Mutations in a minibinder against a Double-GTPase 1 domain-containing protein

The starting design was a 90-residue minibinder, with a short strand and three helices laid against a Double-GTPase 1 domain-containing protein from Enterobacterales. All structures and outcomes here are computed predictions, unconfirmed by experiment.

Target sequence: MSRSIVLLGGPDSGKTNYIGPLWLALDHGKGALHAAEQPPDIAFVLSVADHIFQGSFAPRTELSDIRRNFEVVVAATKDGPRSKVIVPDISGELWRNAVIENEISSDWMDELKQADAALLFVRVDSDQDVRPLDWVTARNMLERVGNEEDQGLPTQVMLCELIHFLEDSLARREDGGRPRLSVVVAAWDRVDPDKFEQGPIAYLEKEYPLVAGRIADLTELDVKVFGLSSIGGDLKNDPEYRIKFLDEGPNDQGWTAVYDGQKWQKIFDITIPIEWAVGL

Starting binder: SRSYRWASEEMRKKRFRLLKLLFYALQRKQEIDENGEEGGEEEIEELVREARRVFKEDIENDEDATDAERVANGRLLRLADLVIAFLRRR

Structure prediction before any mutation:
Amino acid sequence: MSRSIVLLGGPDSGKTNYIGPLWLALDHGKGALHAAEQPPDIAFVLSVADHIFQGSFAPRTELSDIRRNFEVVVAATKDGPRSKVIVPDISGELWRNAVIENEISSDWMDELKQADAALLFVRVDSDQDVRPLDWVTARNMLERVGNEEDQGLPTQVMLCELIHFLEDSLARREDGGRPRLSVVVAAWDRVDPDKFEQGPIAYLEKEYPLVAGRIADLTELDVKVFGLSSIGGDLKNDPEYRIKFLDEGPNDQGWTAVYDGQKWQKIFDITIPIEWAVGL
Amino acid sequence: SRSYRWASEEMRKKRFRLLKLLFYALQRKQEIDENGEEGGEEEIEELVREARRVFKEDIENDEDATDAERVANGRLLRLADLVIAFLRRR
């Protein structure tokens, strides 16, 4: 029985903006992976694709109202091995709440235990809902004084707990190898050329140091970091790019930043993080 | 059968306290380095070491912890050690 791959990330991680472009890339089949079967919910997929062809993303409320897993079967070659890509929490709110409660549903845990790979999304310039602590608040918290319930959970904290569960829960590969984790730094088109050259690993060390430290400490997962632009640019705040995107065709504009041994290169194929995670 | 839990309600609050303090320490270190501030790093390291010590005592006093809870809490102590190491290397 082949293993599955799960796509994970919090509410502002860029995961939801990947789903539509990913389907279009898989359906076109010009990248490393293609759709090997029709998705079980073709109407949902077509709705998401329609937004992309209009130069926008599906609204979060439309995605949340469906309340179902996104699933697609992928393959590298026509008659080759197949893998199931699962997005069990499209909005990212369910796993955020699971970390807050220190409790994860058995269905969700069963999905993780049957998967041998994962993608973890971290967005460039994520708008976090939680404000940082100050010194006084930190001291009061340590000494058990003051109001501990008036703060939310920082994104880095959630990601570290999720990485912990991935290391403990993901299945060994069928060949006995370690499960794979693709860490996807989404919206990588937003960085300037100097940051692009330094790469997404350096970005994590600077902007998500707790996550970077946790990744560096992993012993039971194979980890690879990618930069990702699902659509190649900013449809909302760059009108010139939006015109270009619509004129040149939405299907082929996304890219993955991959380290080639000397520098970070744009490869116009957003299926690469999944292909590496599958191990094809 | 319906859910997996890795902390009691009391331990959940203690885990969150440690994680938030680790996050604060990392943010503060970055501010110190970027602004060229002198001092403050030792106070942050002391904060993290004390937070780690308190959490270690809390998990040692949790006689009813399951094996899964003990593993999860131990990994959190390891994360605190990684943060302390990071604070010392800059």
């Amino acid at each position: 029985m082949s293993r599955s791959i799960v796509l994970l990330g919090g509410p502002d991680s860029g995961k939801t903006n990947y789903i539509g472009p990913l389907w279009l890339a898989l359906d076109h089949g010009k990248g490393a992976l293609h759709a090997a079967e029709q998705p079980p919910d073709i109407a949902f997929v077509l709705s998401v694709a329609d937004h992309i062809f209009q130069g926008s993303f599906a609204p979060r409320t439309e995605l949340s109202d469906i309340r179902r897993n996104f699933e697609v079967v992928v393959a590298a070659t026509k008659d080759g091995p197949r893998s199931k890509v699962i997005v069990p929490d499209i909005s990212g709110e369910l796993w955020r709440n699971a970390v807050i409660e220190n409790e994860i549903s058995s269905d969700w845990m069963d999905e993780l235990k049957q998967a041998d790979a994962a993608l973890l999304f971290v967005r460039v310039d994520s708008d976090q809902d939680v404000r940082p602590l100050d010194w006084v608040t930190a001291r009061n918290m340590l000494e058990r004084v003051g109001n501990e319930e008036d703060q939310g959970l920082p994104t880095q904290v959630m990601l570290c707990e999720l990485i912990h569960f991935l290391e403990d829960s993901l299945a060994r590969r069928e060949d006995g190898g370690r499960p794979r984790l693709s860490v996807v730094v989404a919206a990588w088109d937003r960085v300037d050329p100097d940051k692009f050259e330094q790469g997404p690993i350096a970005y994590l060390e600077k902007e998500y140091p707790l996550v970077a430290g946790r990744i560096a400490d992993l012993t039971e997962l194979d980890v690879k970091v990618f930069g990702l632009s699902s659509i190649g640019g900013d449809l909302k705040n760059d009108p010139e790019y939006r015109i270009k995107f619509l004129d040149e065709g939405p299907n082929d504009q996304g890219w993955t930043a991959v380290y080639d041994g000397q520098k970070w290169q744009k490869i116009f194929d957003i299926t690469i993080p999944i292909e590496w995670a599958v191990g094809l | 059968s319906r859910s997996y839990r890795w902390a009691s309600e009391e331990m959940r609050k203690k885990r969150f306290r440690l994680l938030k303090l680790l996050f604060y320490a990392l943010q503060r270190k970055q501010e110190i380095d970027e602004n060229g501030e002198e001092g403050g790093e030792e106070e942050i390291e002391e904060l993290v070491r004390e937070a780690r010590r308190v959490f270690k005592e809390d998990i040692e006093n949790d006689e009813d912890a399951t094996d899964a809870e003990r593993v999860a809490n131990g990994r959190l102590l390891r994360l605190a050690d990684l943060v302390i190491a990071f604070l010392r290397r800059r």

The binder's N-terminal segment paired with a target strand, with Arg2, Tyr4 and Trp6 making backbone hydrogen bonds to target Ser106, Ile104 and Asn102, respectively. Its first helix covered a largely hydrophobic surface that included target Val99, Met141, Val157 and Leu210, and its second touched target Trp135 and Leu142. The third ran from target His164 toward Asp217. This design was the initial baseline, and all mutations were made in the binder.

With Arg2Lys, computed binding went up. Both residues hydrogen-bonded to target Ser106 through their backbone, so the local contacts did not explain the gain, although new hydrogen bonds to target Asn102 and Met141 appeared elsewhere. This mutant became the baseline.

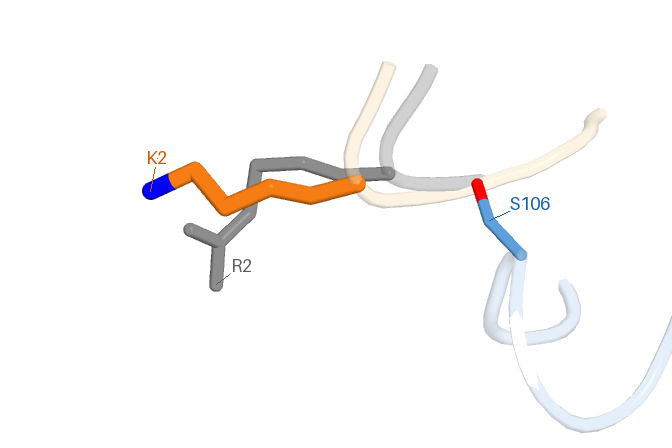
Arg2Lys beside target Ser106, with the old side chain in gray, the new one in orange and the target in blue. In every panel, a dashed line is a polar contact in that particular model; the discussion ignores those that don't recur across predictions.

Leu21Pro underperformed in silico and was dropped. The leucine, in the first helix, had rested against target Ala138 and Leu142, whereas the proline found no lasting partner and the binder shifted on the target. Proline lacks the amide hydrogen that a helix needs, so it probably distorted the helix as well as removing a hydrophobic contact.

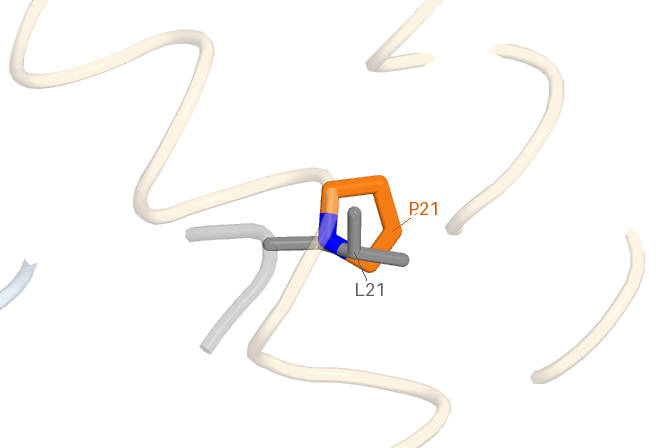
Leu21Pro, with the earlier binder superimposed on the mutant's pose and no target residue near enough to draw.

Tyr4Arg/Gln27Phe made the modelled interaction far weaker and was discarded. Tyr4 had paired with target Ile104 and laid its ring against Ile104 and Met109, while Gln27 had only grazed target Pro132. The mutant could not be placed reliably, so its contacts are unknown. A charge on that hydrophobic patch is the likelier cause, but neither mutation was tested alone.

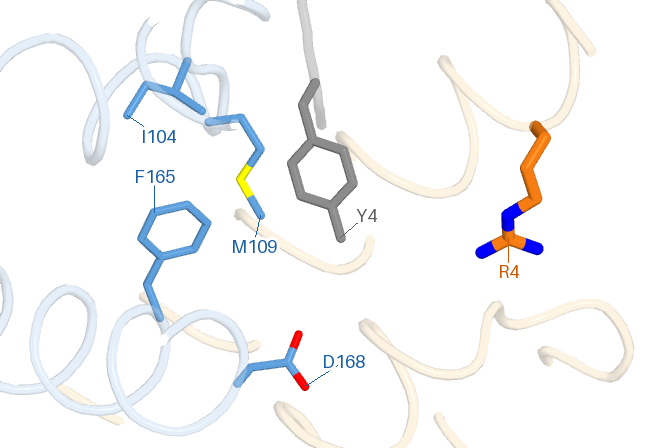
Tyr4Arg superimposed on the earlier design's pose, with target Ile104, Met109, Phe165 and Asp168.

Lys2Arg/Phe16Leu outperformed the baseline in silico and replaced it. Position 2 regained its original arginine and kept its backbone bond to target Ser106. In the first helix, Phe16 had touched target Val99, Leu153 and Glu161, while the smaller leucine reached only Glu161. Since lysine had earlier done better at position 2, the leucine is the more plausible contributor. It may have relieved crowding, though the contacts alone do not show why it would help.

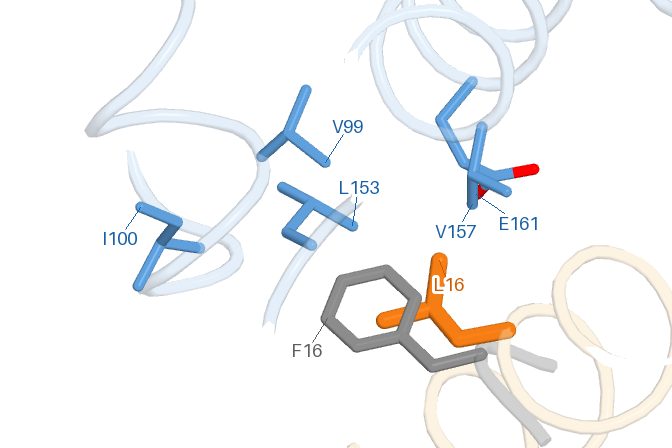
Phe16Leu among target Val99, Ile100, Leu153, Val157 and Glu161.

The modelled interaction got stronger with Ala7Phe, which was carried forward. This residue, in the loop after the binder's strand, kept its backbone hydrogen bond to target Asn102, and the new ring reached target His164. The aromatic side chain probably covered surface that a methyl group could not, without disturbing the strand pairing.

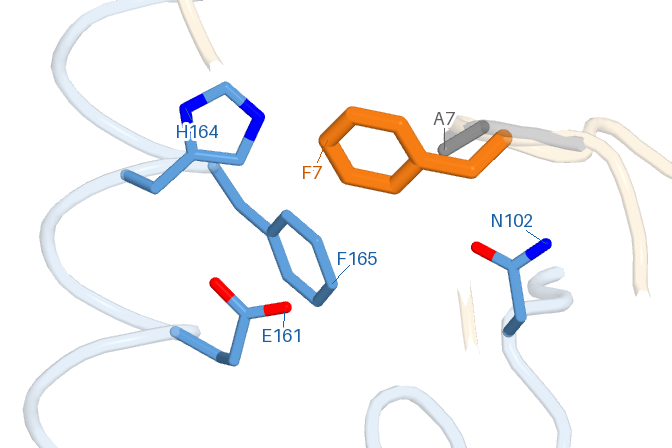
Ala7Phe with target Asn102, Glu161, His164 and Phe165.

Computed binding went up with Arg12Lys/Leu82Trp, and this mutant became the baseline. Lys12 kept the arginine's hydrogen bond to the backbone of target Ile100 and its contact with Asn102, but gave up a salt bridge to target Glu149. In the third helix, Leu82 had touched target Asp217, whereas the tryptophan lay against target Pro209 and Gly213. A helical glycine leaves a shallow surface that suits a flat ring, which could explain the gain, but the two mutations were not separated.

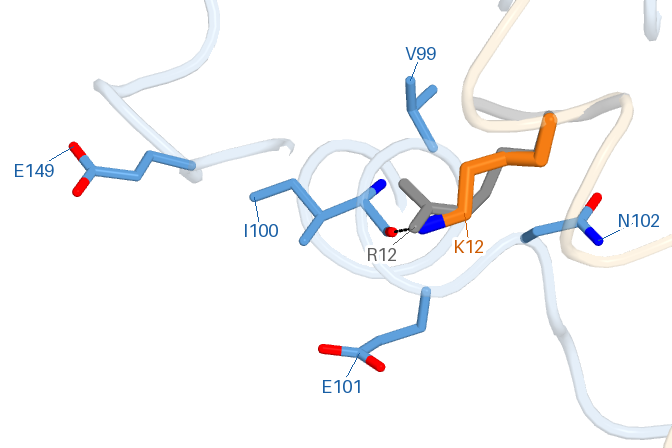
Arg12Lys beside target Val99, Ile100, Glu101, Asn102 and Glu149.

With Arg5Tyr/Trp6Thr, computed binding went down, and the baseline stood. Arg5 had formed a salt bridge with target Glu103, and Trp6 had nestled among target residues including Ala98, Ile104, Met109 and Phe165. In the mutant, Tyr5 lay against target Asn102 and His164, Thr6 merely brushed Asn102, and the backbone bonds to target Ile104 and Ser106 disappeared. One or both original side chains probably held the strand in register.

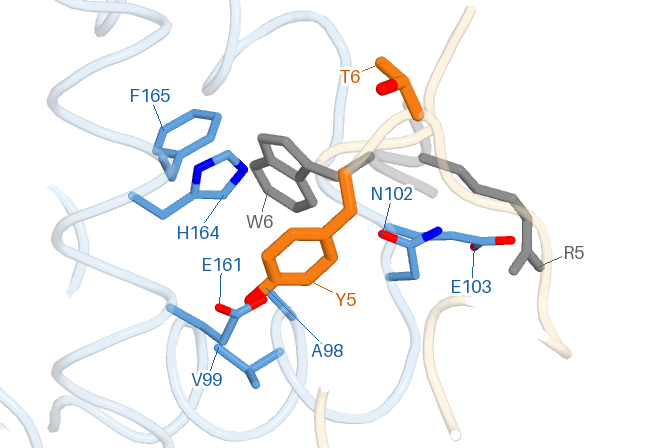
Arg5Tyr/Trp6Thr with target Ala98, Val99, Asn102, Glu103, Glu161, His164 and Phe165.

Glu43Met left computed binding about the same and was not kept. This second-helix position traded a salt bridge with target Arg139 for packing against target Trp135, and the two interactions may be of similar worth.

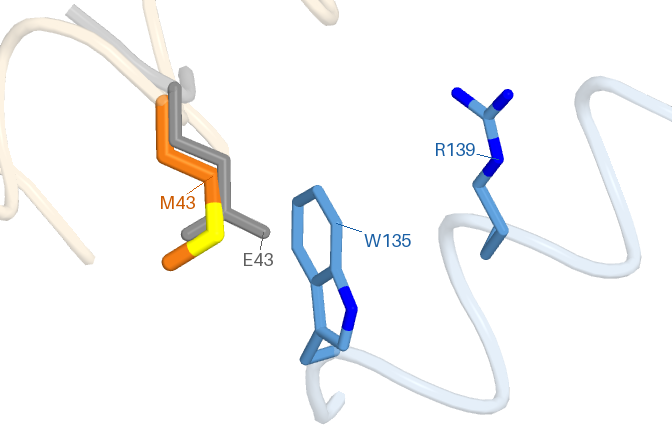
Glu43Met beside target Trp135 and Arg139.

Ser3Pro/Lys12Arg roughly matched the baseline in silico and was set aside. Pro3 still touched target Glu103 but lacked the serine's hydrogen bond to it, and binder Arg2 lost its backbone bond to target Ser106. Arg12 engaged target Ile100 and Asn102 just as the lysine had. The outer end of the strand pairing thus seemed to tolerate some loosening.

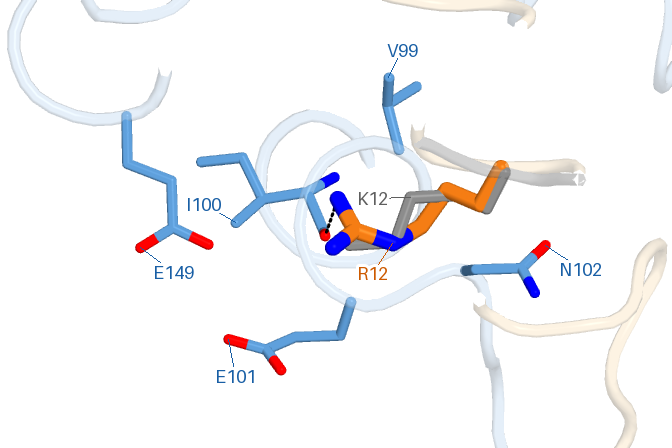
Lys12Arg beside target Val99, Ile100, Glu101, Asn102 and Glu149.

Lys12Ala/Leu47Gln made no clear difference to the modelled interaction, so the baseline stayed. Ala12 lost the hydrogen bond to target Ile100 but still touched Asn102. In the second helix, Gln47 kept the leucine's contacts with target Trp135 and Arg139 and let go of Leu142. Neither lost contact appeared essential.

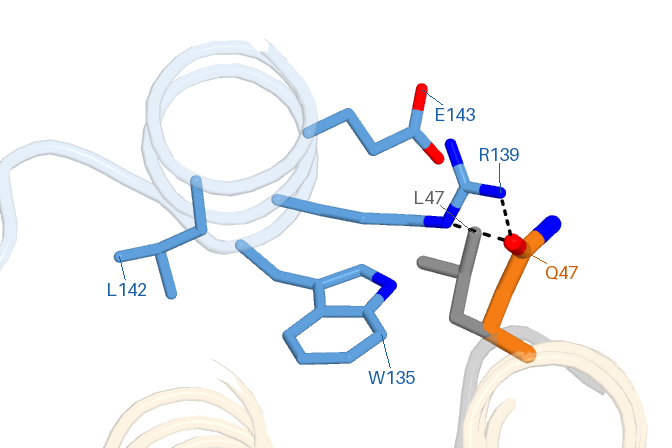
Leu47Gln with target Trp135, Arg139, Leu142 and Glu143.

Computed binding held about level with Phe7Tyr/Ala68Gly, which was not adopted. The tyrosine hydrogen-bonded to target Glu161 and His164, and its packing moved from His164 to target Asn102 and Phe165. Gly68 lost the alanine's marginal contact with target Asp168. The new bonds may only have repaid the cost of taking the hydroxyl out of water, or a glycine in the third helix may have offset a gain.

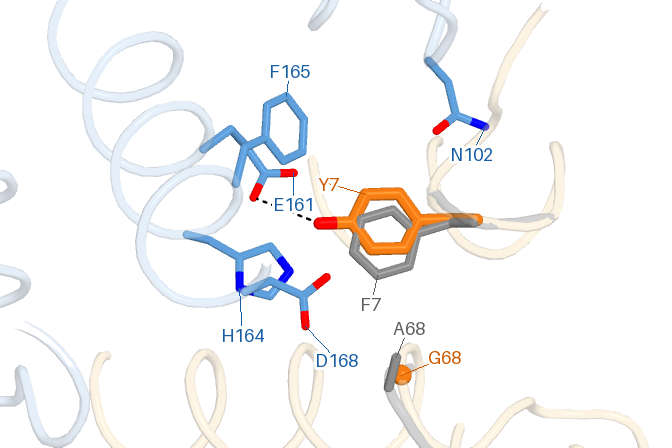
Phe7Tyr/Ala68Gly with target Asn102, Glu161, His164, Phe165 and Asp168.

Leu47Met/Trp82Tyr performed much like the baseline in silico and did not replace it. Met47 stayed on target Trp135 and touched Ala138 in place of Arg139 and Leu142. Tyr82 still covered target Gly213 but no longer reached Pro209, suggesting that a smaller aromatic ring can serve there.

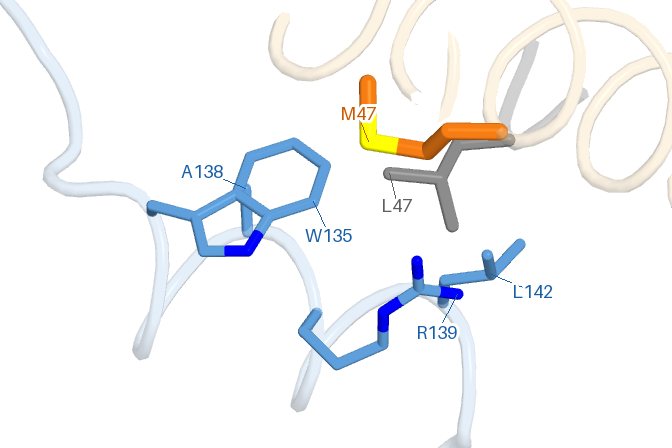
Leu47Met in the double mutant, with target Trp135, Ala138, Arg139 and Leu142.

Leu47Met alone also left the modelled interaction essentially unchanged and was not retained. Of the leucine's partners, the methionine kept only target Trp135. Read with the preceding mutant, this implied that tyrosine at position 82 had been close to neutral too.

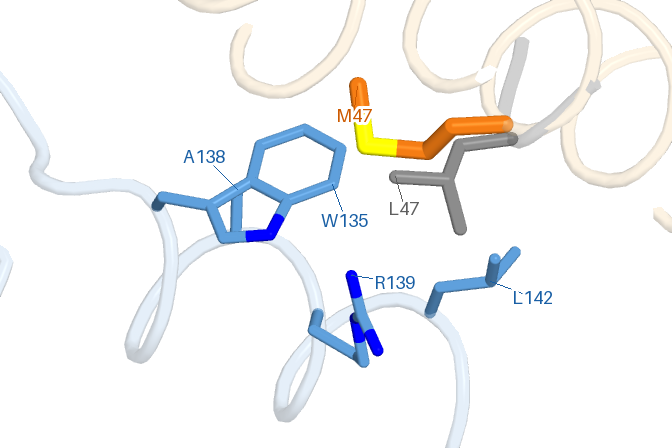
Leu47Met alone, with target Trp135, Ala138, Arg139 and Leu142.

With Arg78Tyr, computed binding stayed about where it was, and the arginine was retained. The tyrosine, in the third helix, still lay against target Asp217 but could not form the salt bridge. Binder Arg75 picked up a bridge to Asp217 and a hydrogen bond to target Thr219, which may have compensated.

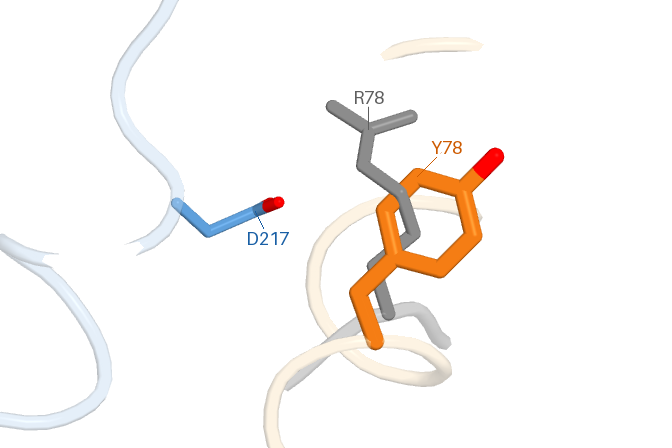
Arg78Tyr beside target Asp217.

Arg17Leu/Leu47Tyr came out about even in silico, leaving the baseline in place. Leu17, in the first helix, remained against target Met141 but lost the arginine's salt bridge to target Glu148. Tyr47 touched target Trp135, Arg139 and Leu142, as the leucine had. The bridge may have been worth little, as is common for charge pairs exposed to water.

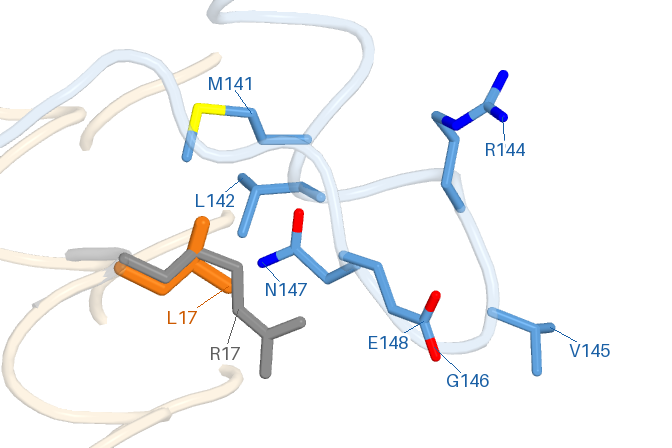
Arg17Leu with target Met141, Leu142 and the loop from Arg144 to Glu148.

Ser3Trp/Lys20Tyr had no appreciable effect on computed binding and was not carried forward. Trp3 gave up the serine's hydrogen bond to target Glu103 and spread along target Glu103, Ile104 and Ser105. Tyr20 kept the lysine's contacts with target Met141 and Pro154 but lost its bond to the backbone of target Gly152. Added packing may have balanced the lost hydrogen bonds.

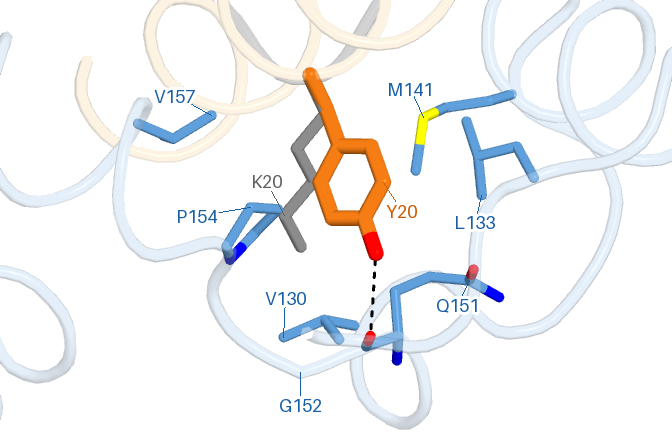
Lys20Tyr among target Val130, Leu133, Met141, Gln151, Gly152, Pro154 and Val157.

Glu31Tyr left the modelled interaction about as strong as before and was not kept. The glutamate, late in the first helix, had no consistent partner, while the tyrosine reached target Pro132. Other contacts from that helix to target Met141 and Ala138 slipped, so the packing seemed to be redistributed with little net benefit.

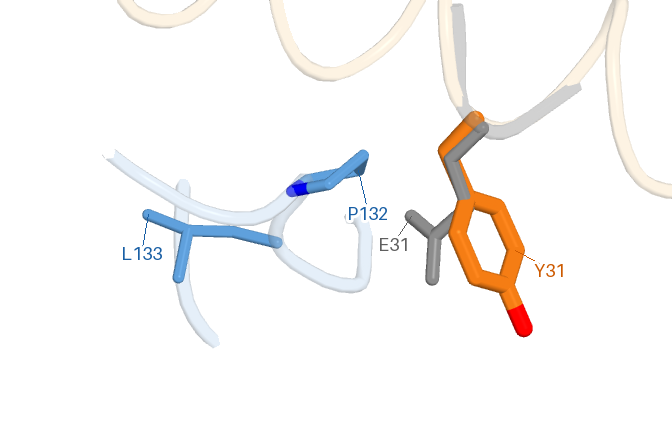
Glu31Tyr beside target Pro132 and Leu133.

The best design overall carried Ala7Phe/Arg12Lys/Phe16Leu/Leu82Trp, with position 2 back at arginine, and it far outperformed the starting design in silico, with a confidently predicted interface.

Final binder: SRSYRWFSEEMKKKRLRLLKLLFYALQRKQEIDENGEEGGEEEIEELVREARRVFKEDIENDEDATDAERVANGRLLRLADWVIAFLRRR

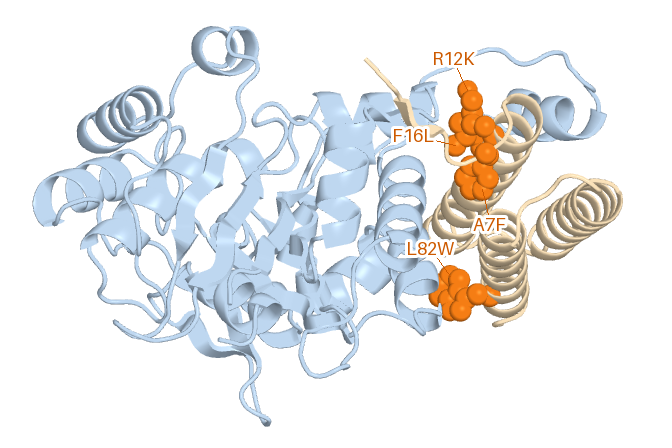
The final complex, with the target in pale blue, the binder in pale orange and the side chains that differ from the start as orange spheres.

Against this target, the predictions favor a binder strand paired along target Asn102 to Ser106 and supported by aromatic side chains: Tyr4 on target Met109, Trp6 among target Ala98, Ile104 and Phe165, and a ring at position 7 near target His164, with Arg5 bridging to target Glu103. In the helices they favor Leu21 against target Ala138 and Leu142. On the less direct evidence of paired mutations, they also favor leucine over phenylalanine at binder position 16 and tryptophan or tyrosine at position 82, over target Gly213.

Binder positions 3, 12, 17, 20, 31, 43, 47 and 78 accepted quite different side chains, often in paired mutants, with little change in computed binding, so extra bulk there is not expected to help on its own. What the predictions argue against is a proline in the middle of the first helix and, judging from the double mutants, charged or small polar replacements for the aromatic residues at positions 4 and 6.